# Reading the interface of a minibinder for single-stranded DNA-binding protein

The starting design is an 80-residue helical minibinder that lays helices 1 and 3 across the strands and loops of a bacterial single-stranded DNA-binding protein.

Target sequence: MAIQTQQSFSGFVASDPQLSRTENGDARLYMKVGKEHYRQEQDGSFTQLETTFHHLVAFKAAAEQGHERLAKGDKVIADGYVREYSYQRDGQNVEGEEFVARRLGHD

Starting binder: EEEEEEEYELPFASAFAAVSSFEDASPEEVSQFQQMEAQFQYLKANGASKTALLEVFDEFEKVEQKILQAEWRRFRRRRR

Predicted structure:
Amino acid sequence: MAIQTQQSFSGFVASDPQLSRTENGDARLYMKVGKEHYRQEQDGSFTQLETTFHHLVAFKAAAEQGHERLAKGDKVIADGYVREYSYQRDGQNVEGEEFVARRLGHD
Amino acid sequence: EEEEEEEYELPFASAFAAVSSFEDASPEEVSQFQQMEAQFQYLKANGASKTALLEVFDEFEKVEQKILQAEWRRFRRRRR
């Protein structure tokens, strides 16, 4: 079996982490996270692009530990995957995405 | 049973709650968020479709993103 890889996110916590419960009673964490972007110019300098913001969710132990340990402004790294949600409405495709973190930590 | 889990994948209530931590929201913007949350809850209580709920949430995200962009630009300029 080949080495198993996961997706990662690195950025910062942009909102106070929110802890809630699923209907099954599992812990669920939500927070907004941000990511800075840069473009390298021809002279070797860097231009900062607009920060993007994304939904991040975690469940169970990751949610509890993340809520206990992370605060708005912290640098964060997460291991997990991107989940898209979409639906059709009158022929229009409406899309969104969230990062589902299996593990969270200070970066 | 498993259909209920799919509904809980969307970050509705938690996202509305998280706006309380935004430092750069004006009183007018805070009121706007409260109105969007109230509209969302009204539609949900009256059995509105998932599509209608997502439309309100999309508008919420547009306003939210604008405030976050401004707030984060200010943080970068004020670092010590």
């Amino acid at each position: 079996m080949a080495i198993q890889t996961q997706q990662s996110f690195s950025g910062f916590v942009a909102s106070d982490p929110q802890l809630s419960r699923t209907e099954n009673g599992d812990a669920r964490l939500y927070m907004k996270v941000g990511k800075e972007h840069y473009r390298q110019e021809q002279d070797g300098s860097f231009t900062q692009l607009e920060t993007t913001f994304h939904h991040l969710v975690a469940f169970k132990a990751a949610a509890e530990q993340g809520h206990e340990r992370l605060a708005k402004g912290d640098k964060v790294i997460a291991d997990g995957y991107v989940r898209e949600y979409s639906y059709q409405r009158d022929g229009q495709n409406v899309e969104g995405e969230e990062f589902v973190a299996r593990r969270l930590g200070h970066d | 049973e498993e259909e209920e889990e799919e509904e809980y994948e969307l970050p509705f209530a938690s996202a509305f709650a998280a706006v309380s931590s935004f430092e750069d929201a004006s009183p007018e913007e805070v009121s706007q968020f409260q109105q969007m949350e109230a509209q969302f809850q009204y539609l949900k209580a009256n059995g509105a479709s998932k599509t209608a709920l997502l439309e309100v949430f999309d508008e919420f995200e547009k306003v939210e993103q604008k405030i976050l962009q401004a707030e984060w630009r200010r943080f970068r300029r004020r670092r010590r």

Helix 1 sits by the target's Q18, R28 and Y30. Helix 3 runs from the target's Y85 and Y87, past H55 and K32, to F12 and F53.

All structures and binding effects here are computed, not measured. Each round mutates the binder and compares it with the reference, the best design so far.

## Round 1: What do L10F, F22S and E61K do?

Result: The trio is predicted to destabilize the complex, leaving no reliable pose. In the reference, L10 packs against target Y85, loop residue F22 grazes the target, and E61 hydrogen-bonds to target H55. Lysine may be unwelcome near target K32, but its effect is not isolated.

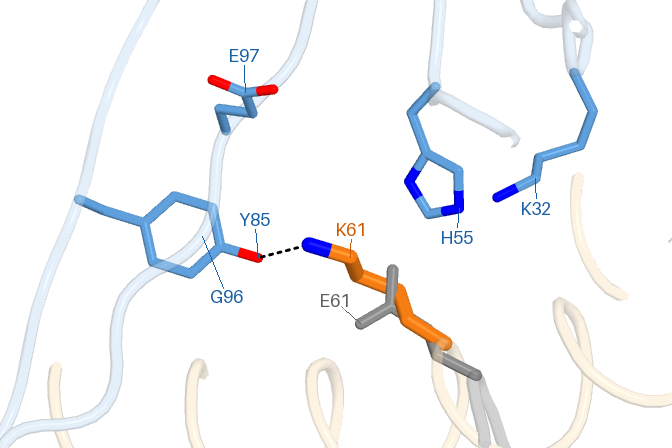
E61K near target K32, H55 and Y85, with the old side chain gray, the new one orange and target residues blue. Here and below, any dashes link polar atoms that lie close in one sampled model; some don't hold up in repeat predictions, and the text doesn't count them.

## Round 2: How do E5I, Y8L and A17K fare in helix 1?

Result: Predicted stability is about the same, so the reference stays. I5 loses the hydrogen bond to target N24, K17 only brushes target Q18, and position 8 still has no steady partner.

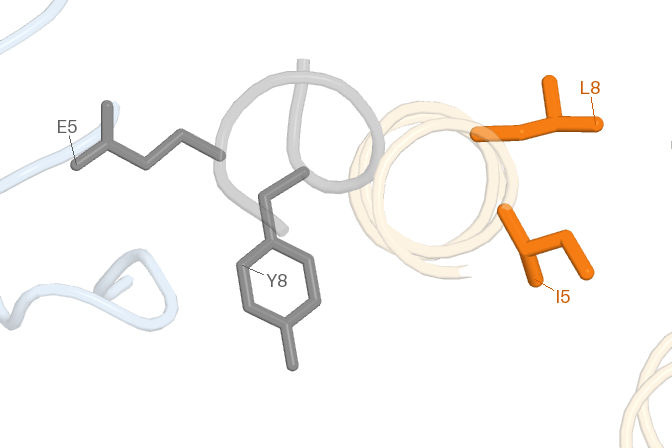
Y8L and E5I, old binder overlaid on the new pose, with no target residue close enough to draw.

## Round 3: What about E23S with W72Y?

Result: The pair is predicted to be neutral and is not kept. Loop position 23 stays peripheral. Y72 retains tryptophan's contacts with target F12, E36 and T51, exchanging packing on F53 for a hydrogen bond to Q48.

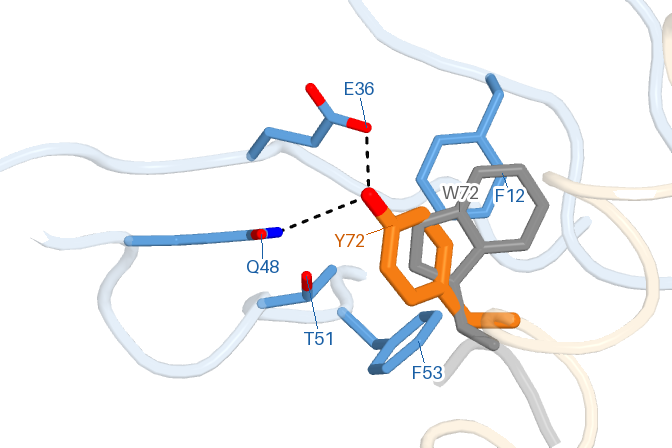
W72Y among target F12, E36, Q48, T51 and F53.

## Round 4: Does E9D matter?

Result: Modelled stability hardly moves, and the reference stands. E9 only skims target R28, R83 and E98, so the shorter aspartate probably has little to lose.

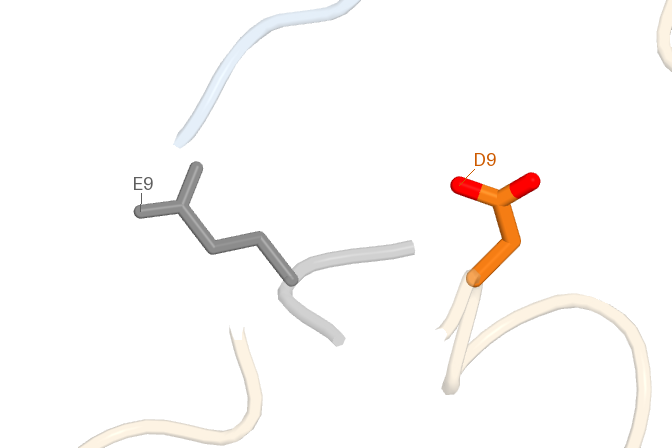
E9D, old binder overlaid on the new pose, with no target residue within drawing range.

## Round 5: What happens with P11S?

Result: This mutation is predicted to stabilize the complex and enters the reference. Proline packs against target Y30 and H55, whereas serine hydrogen-bonds to R28 and E98. Binder E7 also gains a salt bridge to target R83. A hydroxyl seems to suit this charged patch, and removing proline may relax helix 1.

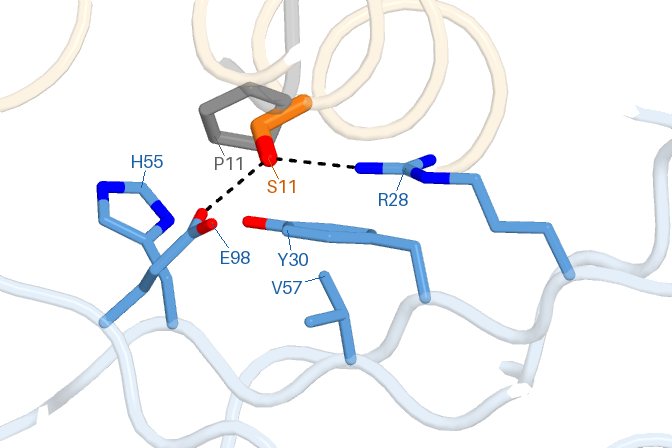
P11S with target R28, Y30, H55, V57 and E98.

## Round 6: What does Q65D change?

Result: The complex is predicted to become more stable, and D65 carries forward. Glutamine makes only glancing contact with target E50, T51 and F53. Aspartate forms a salt bridge with target K32, a likely source of the gain.

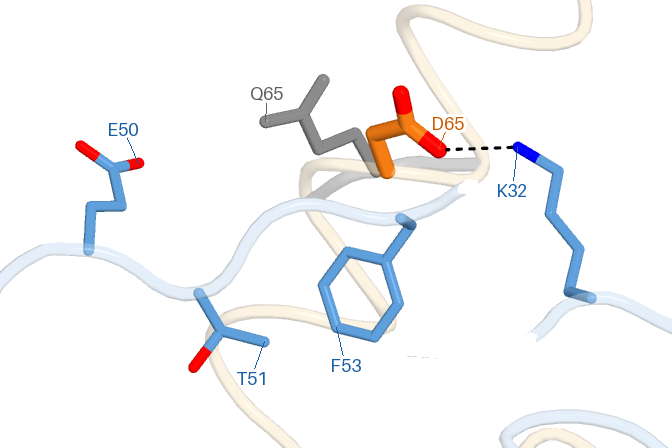
Q65D beside target K32, E50, T51 and F53.

## Round 7: How do K62L, L68E and E71S combine?

Result: They are predicted to destabilize the complex severely, with no dependable pose. Replacing K62 removes a like charge near target R89. However, L68E puts a charge where leucine packs on target A14, K32 and F53, and E71S removes the acid paired with target K72. Either could be costly.

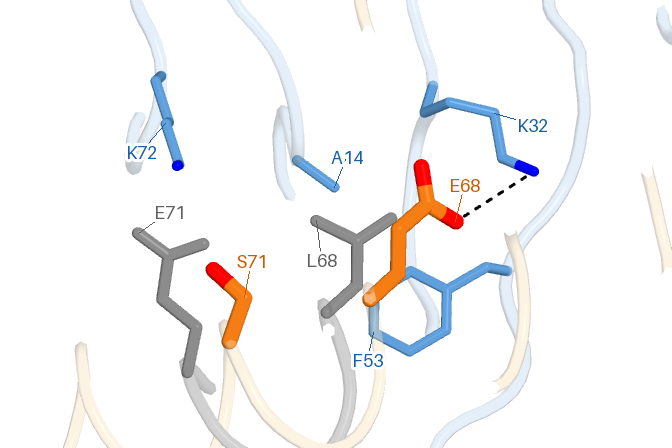
L68E and E71S with target A14, K32, F53 and K72.

## Round 8: What follows from S21V, F57I and R73L?

Result: Predicted stability falls, so the set is dropped. V21 scarcely reaches target D16, I57 loses phenylalanine's packing on target H55, and L73 gives up a faint contact with target E50. The lost aromatic contact may matter, though the effects cannot be separated.

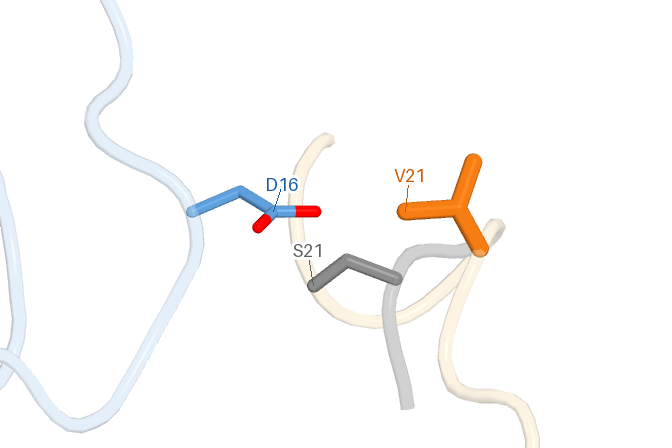
S21V by target D16, old binder overlaid on the new pose.

## Round 9: Does E55Q make a difference?

Result: The prediction is essentially unchanged, as is the reference. Glutamate rests against target R89 but also lies near the acidic D90. Neutral glutamine merely brushes target Y87, perhaps shedding attraction and repulsion together.

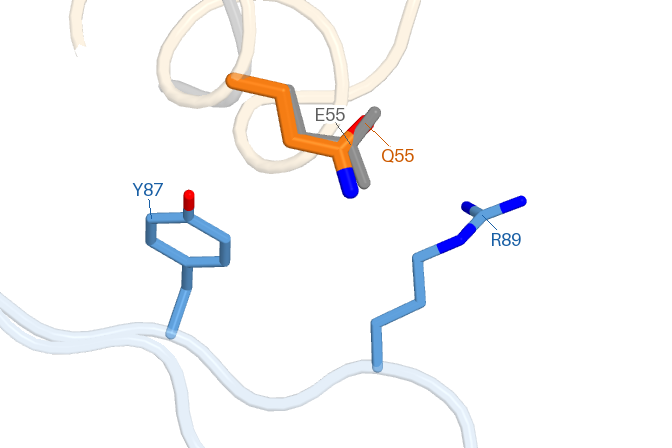
E55Q near target Y87 and R89.

## Round 10: What do E3H, E64M and W72Y do together?

Result: They are predicted to stabilize the complex, and all join the reference. H3, in a loop, has no steady contact. M64 still packs on target K32, without glutamate's salt bridge, while Y72 adds a hydrogen bond to target Q48. W72Y belongs to a neutral pair in round 3, so the credit remains unassigned.

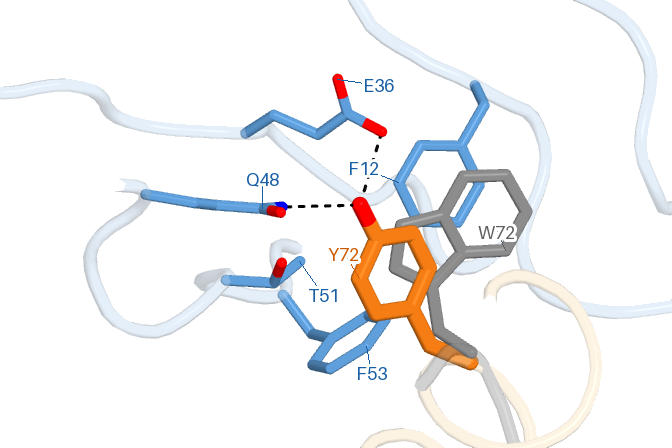
W72Y surrounded by target F12, E36, Q48, T51 and F53.

## Round 11: What is the effect of E7D?

Result: Shortening this acid is predicted to destabilize the complex, so E7 stays. Aspartate keeps the salt bridges to target R28 and R83 but no longer packs on E98, and binder S14 loses its hydrogen bond to target R28. Helix 1 may be sensitive to small shifts here.

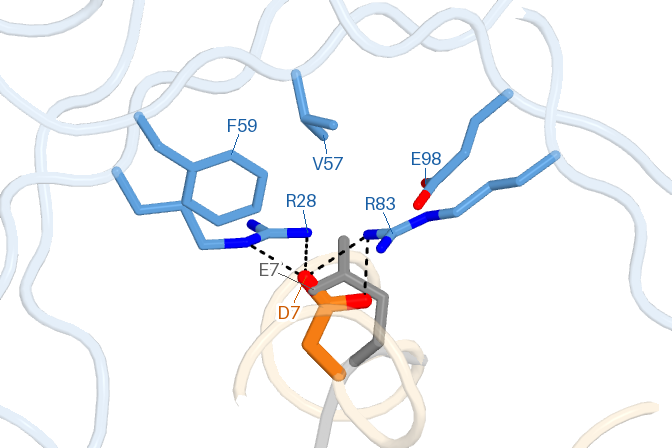
E7D with target R28, V57, F59, R83 and E98.

## Round 12: How do K50A, E61K and K62R fare?

Result: A large destabilization is predicted, and none is kept. Neither A50 nor R62 contacts the target steadily. K61 packs on target H55 but loses glutamate's hydrogen bond, and its charge may repel target K32.

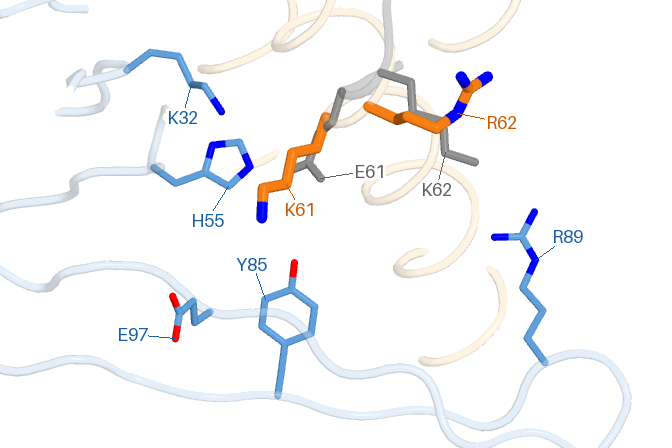
E61K and K62R with target K32, H55, Y85, R89 and E97.

## Round 13: What about E61L, K62N and E71D?

Result: These are predicted to destabilize the complex sharply, and no trustworthy pose emerges. Leucine cannot hydrogen-bond to target H55, asparagine removes the charge near target R89, and aspartate shortens the reach toward target K72. Their individual shares are unknown.

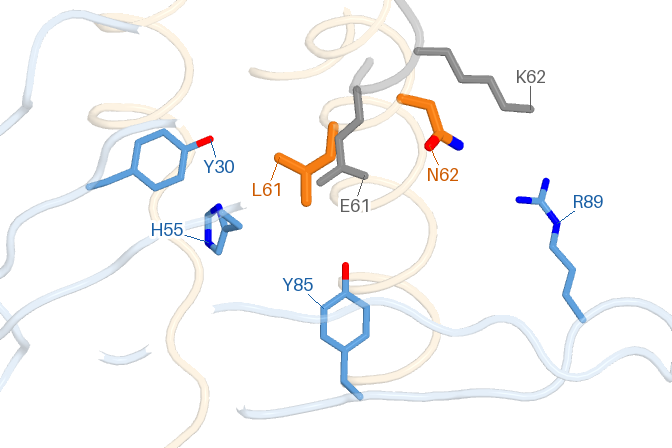
E61L and K62N near target Y30, H55, Y85 and R89.

## Round 14: What does L54R do?

Result: Arginine is predicted to destabilize the complex and is set aside. Like leucine, it packs on target Y85 and Y87, and it adds a hydrogen bond to the S86 backbone. The contacts do not explain the loss, though partly burying a charge could.

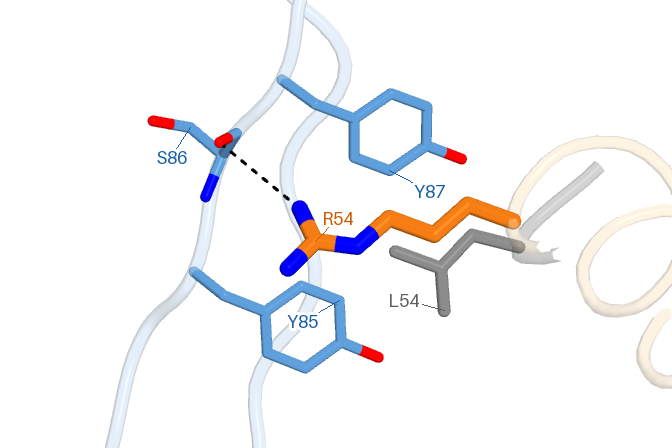
L54R against target Y85, S86 and Y87.

## Round 15: How does E7D behave alongside E61S?

Result: The pair is predicted to stabilize the complex and becomes part of the reference. D7 keeps its salt bridges and adds a backbone hydrogen bond to target R28. S61 hydrogen-bonds to target K32 as well as glutamate's partner, H55. Since E7D alone is unfavorable on the same reference, E61S appears responsible, by itself or through the pairing.

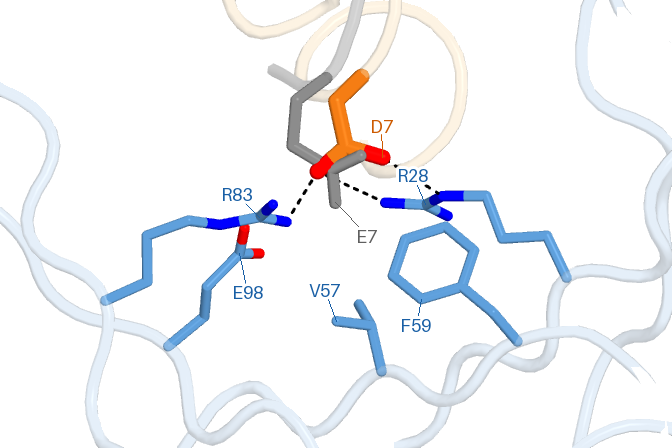
E7D among target R28, V57, F59, R83 and E98.

## Round 16: What comes of E59D and F75R?

Result: Modelled stability drops steeply, and the reference holds. Neither original residue has a steady target contact. D59 gains a salt bridge to target R89, but R75 brings positive charge near target K72, and helix 1 contacts rearrange. Repulsion may outweigh the new bridge.

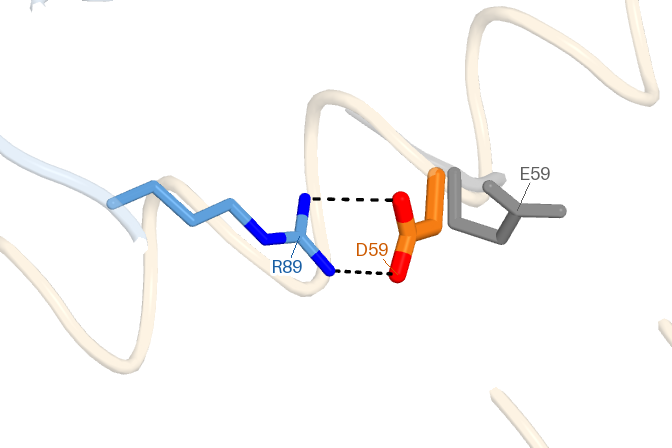
E59D beside target R89.

## Round 17: Do E6D and R79K matter?

Result: No real change in stability is predicted, and neither is adopted. Both preserve charge at positions without steady target contacts.

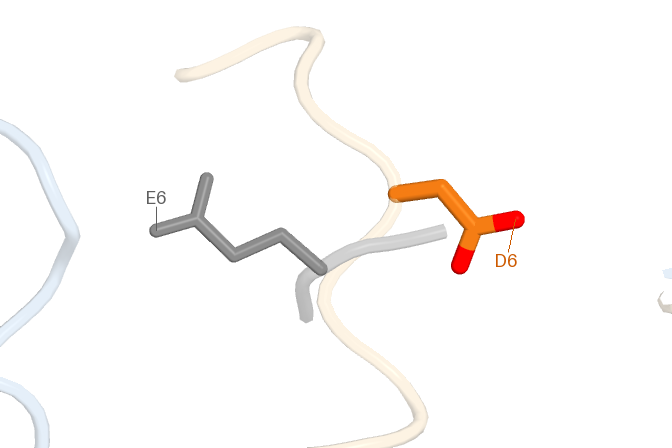
E6D, old binder overlaid on the new pose, with no target residue near enough to show.

## Round 18: How do A17L and L54Y fare?

Result: The complex is predicted to be about as stable, so the reference remains. L17 touches target Q18 more lightly than alanine does, while Y54 extends leucine's packing on target Y85 to Y87. An uncharged ring seems tolerated here.

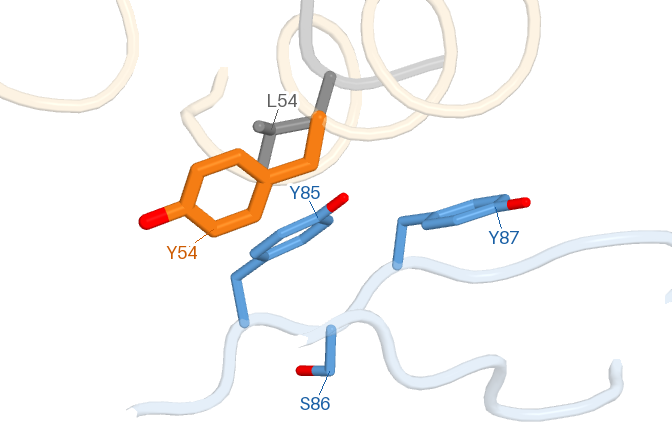
L54Y with target Y85, S86 and Y87.

## The final design

The best design comes from round 15 and carries E3H, E7D, P11S, E61S, E64M, Q65D and W72Y. It is predicted to form a far more stable complex than the start, with a confidently modelled interface.

Final binder: EEHEEEDYELSFASAFAAVSSFEDASPEEVSQFQQMEAQFQYLKANGASKTALLEVFDEFSKVMDKILQAEYRRFRRRRR

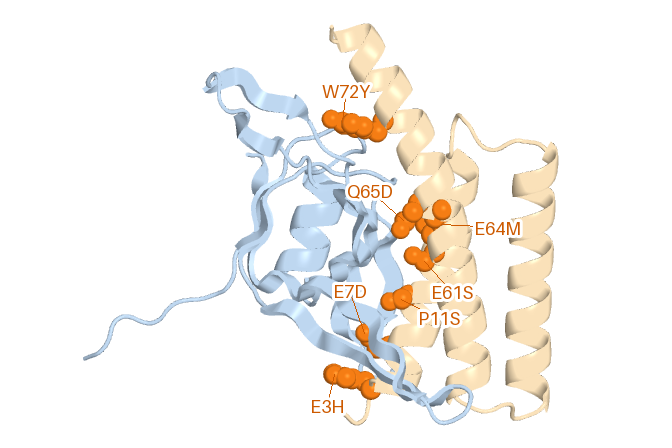
The final complex, target pale blue and binder pale orange, with side chains that differ from the start as orange spheres.

## What this target wants

On helix 1, the predictions favor serine at binder position 11 and an acid at 7, facing target R28 and R83. Aspartate at 7 is favored only alongside S61.

On helix 3, they favor a small hydrogen-bonding residue at 61, between target K32 and H55, and aspartate at 65 to pair with target K32. Uncharged packing residues suit position 54, against target Y85, and position 72, where an aromatic ring with a hydrogen-bond donor meets target F12 and E36. Binder F57, L68 and E71 look worth retaining, although they are only changed in groups.

The predictions disfavor arginine at 54 and, less certainly, lysine or leucine at 61 and a positive charge at 75. Added contacts alone do not ensure a predicted gain: the side chain's charge and size also have to suit its surroundings.